# Substitutions in a nanobody designed against a dinitrogenase iron-molybdenum cofactor biosynthesis domain

The target was a bacterial dinitrogenase iron-molybdenum cofactor biosynthesis domain-containing protein.

Target sequence: MRFAVPITDGKVSTHFGHCSHFALFDVDEATKAIVGREVIPSPGHQPGFLPAWLAEEGVSVVIASGMGSRARAIFNENHIEVVIGALGDDPEKVVLDYMKGELTTGDNICDH

Starting nanobody (VHH), numbered sequentially along the chain: EVQLVESGGGLVQPGGSLRLSCAASGRTSGILEVGWFRQAPGKGRELVASIETADGETYYPDSVEGRFTISRDNAKRMVYLQMNSLRAEDTAVYYCAALVRTRDGPRKIYWGQGTQVTVSS

A model of the two together, with the target as the first chain:
């Protein structure tokens, strides 16, 4: 399974729509280990194109600290689960904590 | 299937202008949005303009805002990218892309083959 975490300057971004890159992690579901890592430039934060673009990259889960309701709905239409959580700065730790059931989920800080 | 064919690329001096064209054919009724992406050598593909089919709403990133303009002619199934005040960093392959609603599945992106734009003196 492949995770995407929005990042800027190597650190987890506050808003999904304002990131410069995505950190991609391939995780073996049986071992819960990261077996692959990639950083790709964001193609831009257009809420229509981005979910389809990430789906074509093989992403099945996005973990972010916030996301607008329109973008979240389009992700779900593309069979991408959106996890909103209280995230630290390290995107790899975010994915590992999620896999262990240790990620603290929080309110969407973008969507009021 | 949607087919997209770009044209209008070429060599231009800094400060110059080019107009790219994208012809759409096939099953175009499901197109939700059309965009222009570019990819420079060794870089990722980035969106530089888009236009929504339903309301004509446009988007531009800061890097091209005020220099690039996307427009459409629905009768001709054409989308255009006017590029003004071109800079060396605009050198890239430019791709037309269509975001399409599929009948039973996720939204899909169809890509054209790309057209080269080279900005150099």
């Amino acid at each position: 399974m492949r995770f995407a975490v929005p990042i800027t300057d190597g650190k987890v971004s506050t808003h999904f729509g304002h990131c410069s890159h995505f950190a991609l992690f391939d995780v073996d579901e049986a071992t819960k280990a990261i077996v692959g890592r990639e950083v790709i430039p964001s193609p831009g934060h257009q809420p229509g194109f981005l979910p389809a673009w990430l789906a074509e990259e093989g992403v099945s889960v996005v973990i972010a600290s916030g996301m607008g309701s329109r973008a979240r709905a389009i992700f779900n239409e593309n069979h991408i689960e959106v996890v909103i959580g209280a995230l630290g700065d390290d995107p790899e730790k975010v994915v590992l904590d999620y896999m262990k059931g240790e990620l603290t989920t929080g309110d969407n800080i973008c969507d009021h | 299937e949607v087919q997209l064919v770009e044209s209008g690329g070429g060599l231009v001096q800094p400060g110059g202008s080019l107009r790219l064209s994208c012809a759409a054919s096939g099953r175009t009724s499901g197109i939700l949005e059309v965009g222009w992406f570019r990819q420079a050598p060794g870089k990722g593909r980035e969106l530089v303009a888009s236009i929504e089919t339903a309301d004509g709403e446009t988007y531009y990133p800061d890097s091209v805002e005020g220099r690039f303009t996307i427009s459409r002619d629905n009768a001709k199934r054409m989308v255009y990218l006017q590029m003004n005040s071109l800079r060396a960093e605009d050198t890239a392959v430019y791709y037309c892309a269509a975001l399409v609603r599929t009948r039973d599945g996720p939204r899909k992106i169809y890509w054209g083959q790309g057209t080269q734009v080279t900005v150099s003196s």

Binding was never measured, and all structures and outcomes described here are computational predictions.

## Candidate 1

The binder was changed from E to F at position 33 in CDR1 and from A to V at position 97 in CDR3. E33 had hydrogen-bonded to target Q46, and both residues had rested against target F49. Predicted affinity decreased sharply, so the starting design remained the current lead.

No reliable complex emerged. A lost polar contact or crowding around F49 may have been responsible, but the two changes could not be separated.

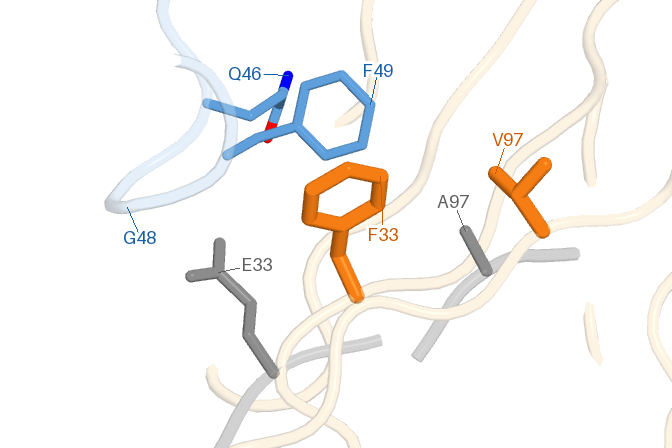
E to F at position 33 and A to V at position 97, with old side chains in gray, new ones in orange, and target Q46, G48 and F49 in blue. Only one of the repeated predictions is pictured each time, with dashes for its possible hydrogen bonds; the text follows the consensus of the predictions, so the two can differ.

## Candidate 2

L to G at position 99 removed a CDR3 side chain that had lain against target G48 and F49. This was predicted to diminish binding greatly and was not kept. The binder could no longer be placed with confidence, suggesting that the leucine's nonpolar cover over this patch helped anchor it.

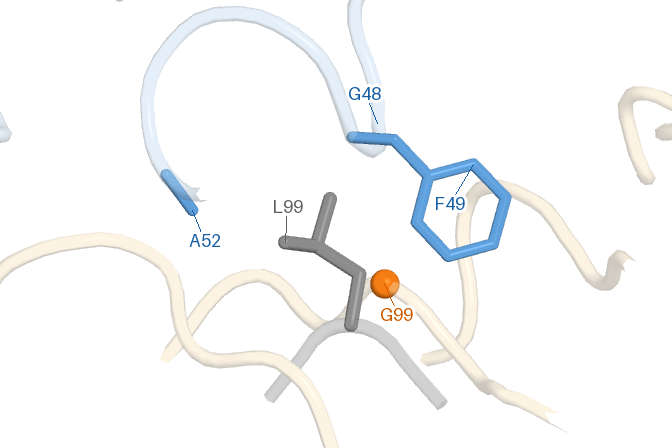
L to G at position 99, beside target G48, F49 and A52.

## Candidate 3

Two CDR3 changes were combined, R to S at position 107 and I to V at position 109. R107 had formed a salt bridge with target E77 and a backbone hydrogen bond to N78. I109 had contacted target F49, A52 and W53, with its backbone bonded to E56.

A large decrease in predicted affinity followed, and both were discarded. With no dependable pose, the loss could not be assigned to either shortened side chain.

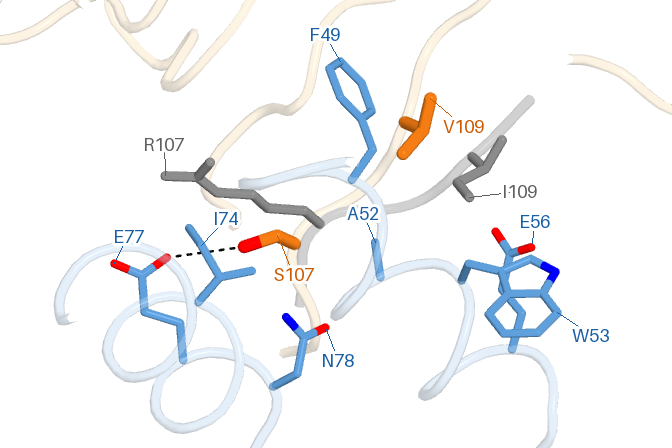
R to S at position 107 and I to V at position 109, with target F49, A52, W53, E56, E77 and N78.

## Candidate 4

Y to S at position 59 replaced a CDR2 residue that had only grazed target H45. Predicted affinity was essentially unchanged, and the current lead kept its tyrosine. The serine brushed target Q46 instead, so the aromatic ring appeared to contribute little at this edge of the interface.

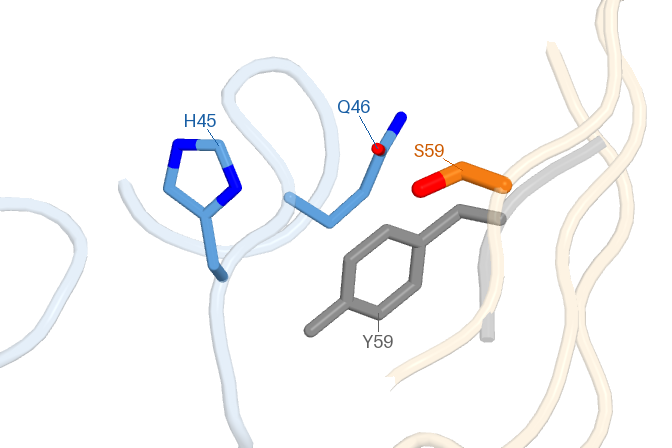
Y to S at position 59, near target H45 and Q46.

## Candidate 5

L to A at position 99 reduced the side chain covering target G48 and F49 to a methyl group. The change was predicted to diminish binding and was set aside. Alanine still met F49 but no longer G48, and probably buried less nonpolar surface than leucine.

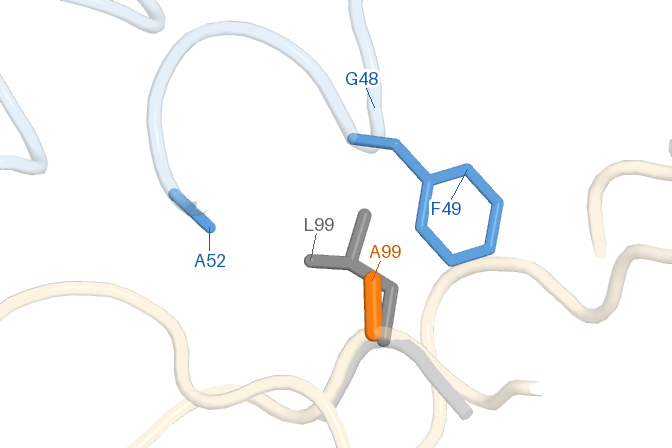
L to A at position 99, with target G48, F49 and A52.

## Candidate 6

This candidate carried Y to W at position 59 and L to F at position 99. Y59 had lightly touched target H45, while L99 had sat against G48 and F49. Predicted affinity decreased steeply, and neither change was retained.

No convincing binding mode was found. A rigid phenyl ring may have fitted poorly in the leucine's space, although the tryptophan could also have contributed.

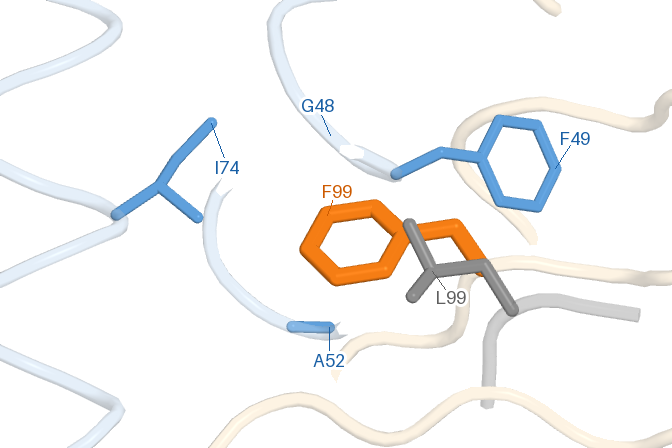
L to F at position 99, among target G48, F49, A52 and I74.

## Candidate 7

P to I at position 106 altered a CDR3 residue that had leaned on target N78 and H79. Predicted affinity increased, and this candidate became the current lead.

The isoleucine retained only the N78 contact, so the contacts did not explain the gain. Removing proline's backbone constraint may have let the loop settle more favorably.

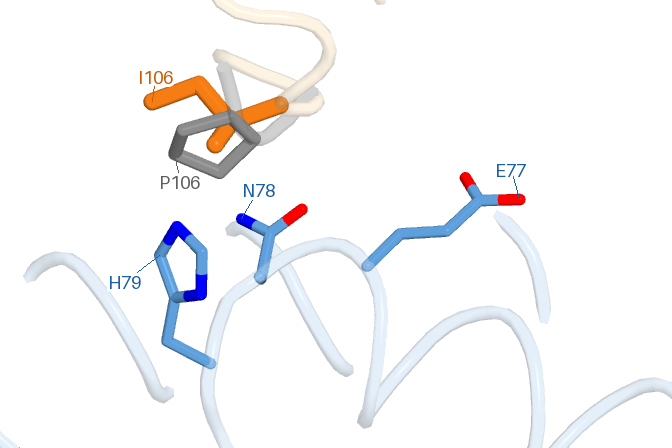
P to I at position 106, next to target E77, N78 and H79.

## Candidate 8

Y to G at position 59 was paired with R to L at position 101 in CDR3. In the current lead, Y59 had rested on target H45 and R101 had formed a salt bridge with target E77. The pair was predicted to diminish binding and was dropped.

G59 skimmed target Q46, and L101 made no persistent contact. Binder E33 also lost its hydrogen bond to Q46, and binder I106 its contact with target N78. The missing charge pair was a plausible cause, though glycine's flexibility could not be excluded.

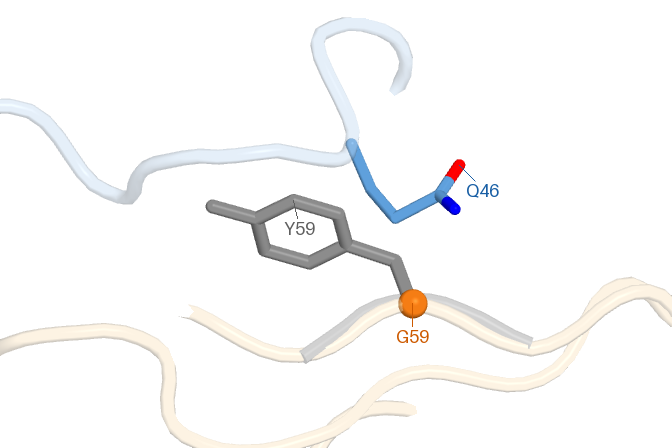
Y to G at position 59 near target Q46, with the previous binder superimposed on the new pose.

## Candidate 9

Y to D at position 59 put a carboxylate in place of the ring adjoining target H45. Predicted affinity held about level, leaving the current lead in place. Aspartate made only glancing contact with target H45 and Q46, again suggesting a tolerant, peripheral position.

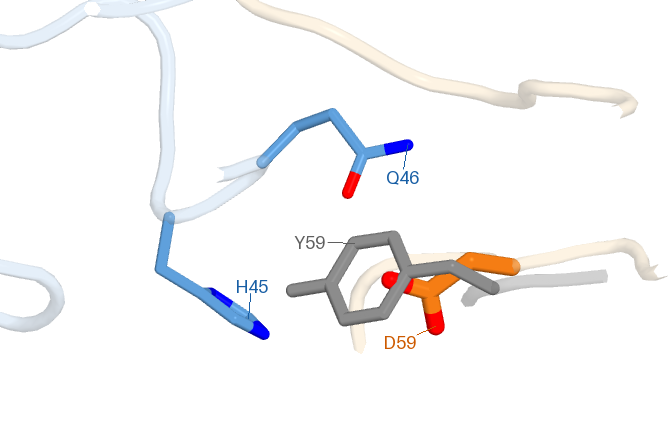
Y to D at position 59, alongside target H45 and Q46.

## Candidate 10

L to V at position 99 and I to V at position 109 each removed one carbon. L99 had covered target G48 and F49, and I109 had met target F49, A52 and W53. Together they were predicted to diminish binding severely, and both were rejected.

V99 kept only F49, while V109 kept F49 and A52 and bonded to target E56 through its backbone. Elsewhere, binder S50, E52 and A97 gained contacts with target Q46, R70 and F49, respectively. These apparently could not offset the shorter reach of the valines, which missed G48 and W53.

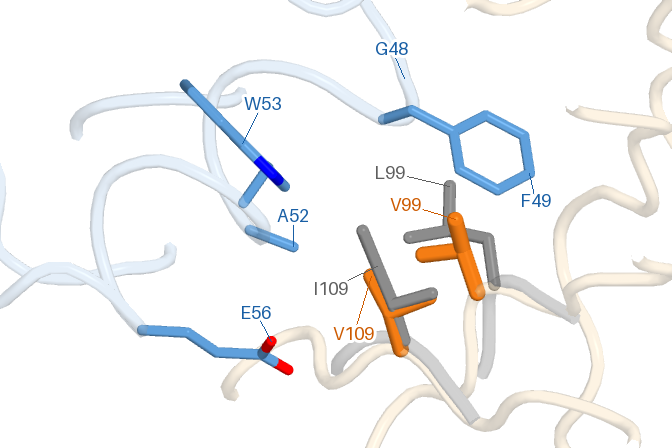
L to V at position 99 and I to V at position 109, against target G48, F49, A52, W53 and E56.

## Candidate 11

L to A at position 99, the residue over target G48 and F49, recurred in the binder now carrying I106. Predicted affinity decreased, and leucine stayed.

Alanine reached both target residues this time, and binder Y59 and A97 gained contacts. However, binder E33 switched its hydrogen bond from target Q46 to the G48 backbone, framework L47 lost its backbone bond with target P43, and I106 left target N78. The binder may have shifted to fill the vacated space at the expense of these interactions.

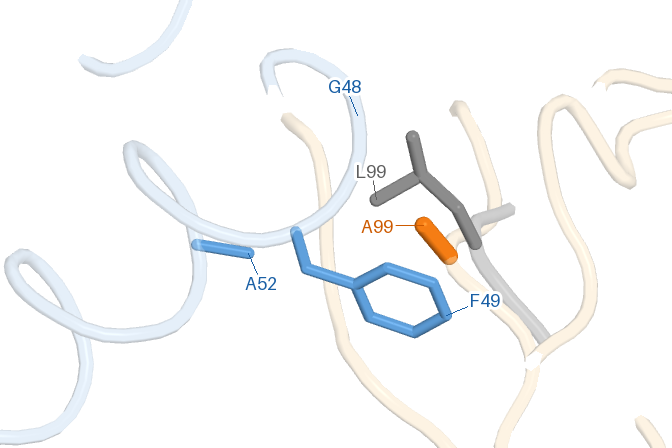
L to A at position 99, facing target G48, F49 and A52.

## Candidate 12

E to H at position 33 accompanied Y to G at position 59. E33 had hydrogen-bonded to target Q46 and touched F49, while Y59 had contacted target H45. The result was a decrease in predicted affinity, and the current lead stood.

H33 stayed against F49 without bonding to Q46, which gained binder S50 as a partner and was only grazed by G59. An acidic residue may suit position 33 better, but the glycine's effect was not isolated.

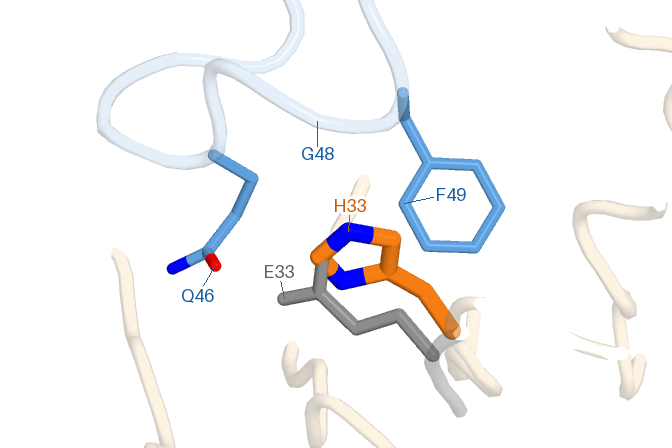
E to H at position 33, with target Q46, G48 and F49.

## Candidate 13

The changes were I to Y at position 106, which had contacted target N78, and I to T at position 109, which had contacted target F49, A52 and W53. Predicted affinity decreased greatly, so neither was carried forward.

The complex was too uncertain to interpret. Small, polar threonine would probably match that hydrophobic patch poorly, although the bulky tyrosine might also have interfered.

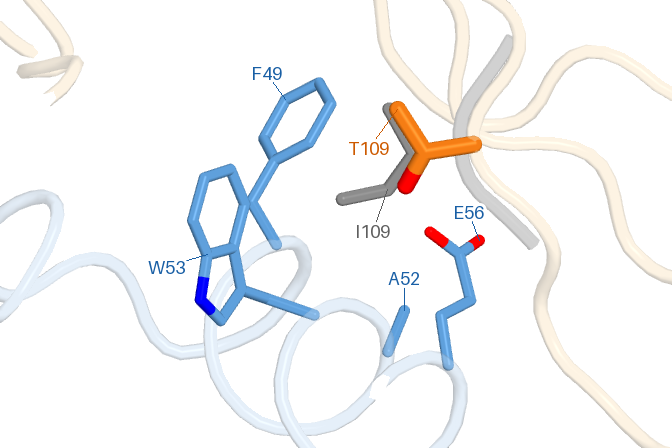
I to T at position 109, beside target F49, A52, W53 and E56.

## Candidate 14

E to D at position 33 was combined with Y to L at position 59. E33 had bonded to target Q46 and adjoined F49, and Y59 had lain on target H45. The combination was predicted to boost binding, and both changes entered the current lead.

D33 preserved both interactions, L59 lightly touched target H45 and Q46, and binder A97 came against F49. The shorter acid may have held the same hydrogen bond with less flexibility to lose, but neither change could be credited alone.

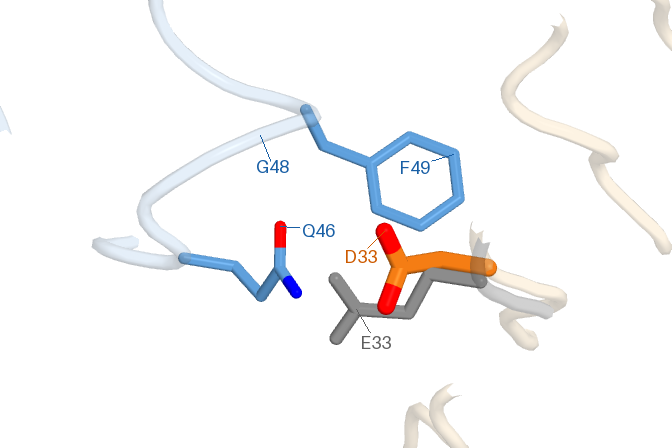
E to D at position 33, near target Q46, G48 and F49.

## Candidate 15

S to Y at position 50 in CDR2 came with I to N at position 109. S50 had scarcely reached target Q46 and F49, whereas I109 had nestled among target F49, A52 and W53. There was a steep decrease in predicted affinity, and the candidate was discarded.

Y50 pressed against Q46 and F49 and hydrogen-bonded to target R70. N109 touched F49 and made hydrogen bonds to its backbone and to target E56, but lost A52 and W53. R70 also paired with binder D33 while lying near the like-charged binder R107. Lost hydrophobic packing, crowding at position 50 or this repulsion may have outweighed the new bonds.

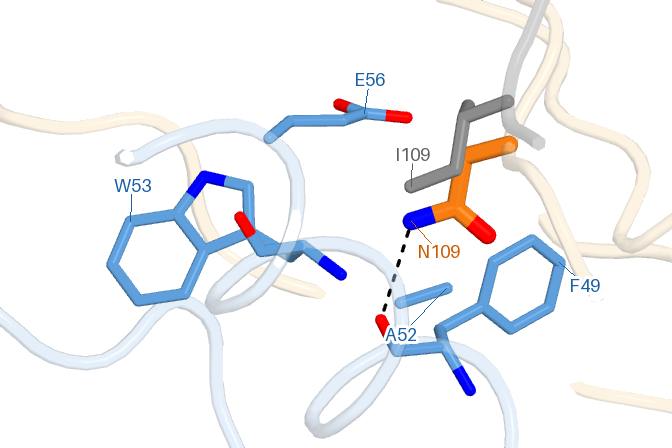
I to N at position 109, with target F49, A52, W53 and E56.

## Candidate 16

S to H at position 50 alone enlarged the residue bordering target Q46 and F49. It was predicted to diminish binding, and serine was retained.

Histidine contacted both residues and hydrogen-bonded to Q46, so the contacts offered no clear explanation. Accommodating a larger polar ring may have cost more than it returned.

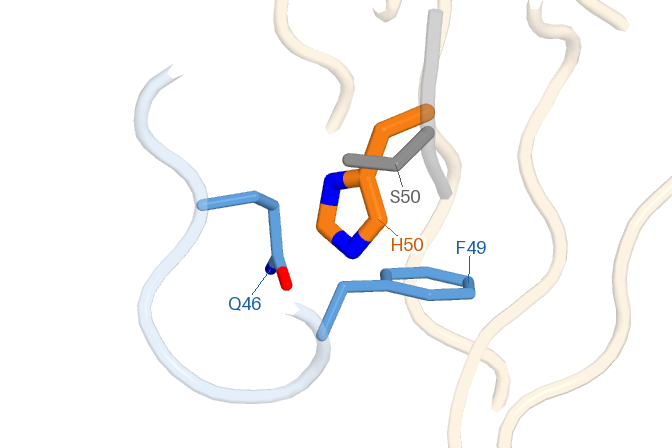
S to H at position 50, next to target Q46 and F49.

## Candidate 17

L to A at position 32 in CDR1 was paired with R to Y at position 107. L32 had made no consistent target contact. R107 had touched target I74, formed a salt bridge with E77 and bonded through its backbone to N78. Predicted affinity increased, and both changes were adopted.

Y107 lay against I74 and E77 and kept the backbone bond, while A32 brushed target R70. Binder D33 gained a salt bridge with R70, and binder S50 packed against and hydrogen-bonded to target Q46. Aromatic packing may have compensated for the lost charge, or the smaller alanine may have eased the approach to R70.

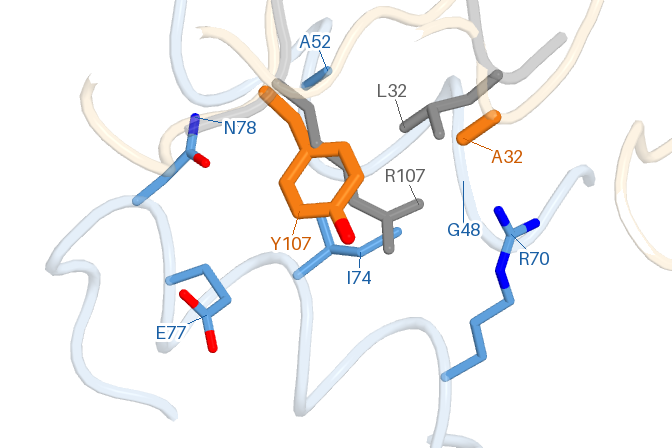
L to A at position 32 and R to Y at position 107, with target G48, A52, R70, I74, E77 and N78.

## Final design and target preferences

Candidate 17 was the best overall, with a confidently modelled interface and a large increase in predicted affinity over the start. It carried the new residues A32, D33, L59, I106 and Y107.

Final sequence: EVQLVESGGGLVQPGGSLRLSCAASGRTSGIADVGWFRQAPGKGRELVASIETADGETLYPDSVEGRFTISRDNAKRMVYLQMNSLRAEDTAVYYCAALVRTRDGIYKIYWGQGTQVTVSS

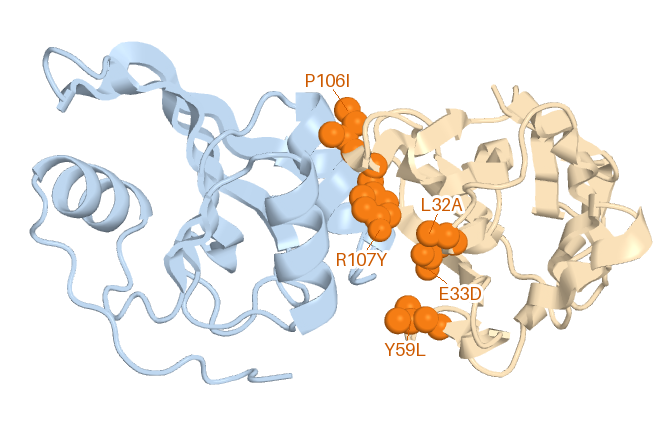
The final complex, with the target in pale blue, the binder in pale orange and side chains differing from the start as orange spheres.

The predictions favored a closely fitted hydrophobic center, with binder F37, A97, L99 and I109 around target F49, and I109 extending to A52 and W53. Around it, they favored an acid at position 33 and a small serine at 50 facing target Q46, with binder L47 bonded to the P43 backbone. Binder D33 and E52 paired with target R70, and binder R101 with E77. Near target I74, E77 and N78, isoleucine was preferred to proline at 106, and tyrosine was accommodated at 107. Position 59 accepted varied side chains.

The predictions argued against shrinking L99 or enlarging S50, and every candidate that altered I109, replaced R101, made position 99 aromatic or removed the acid at 33 also fared worse, though always alongside another change. Extra polar contacts did not rescue predicted affinity when the hydrophobic center was trimmed.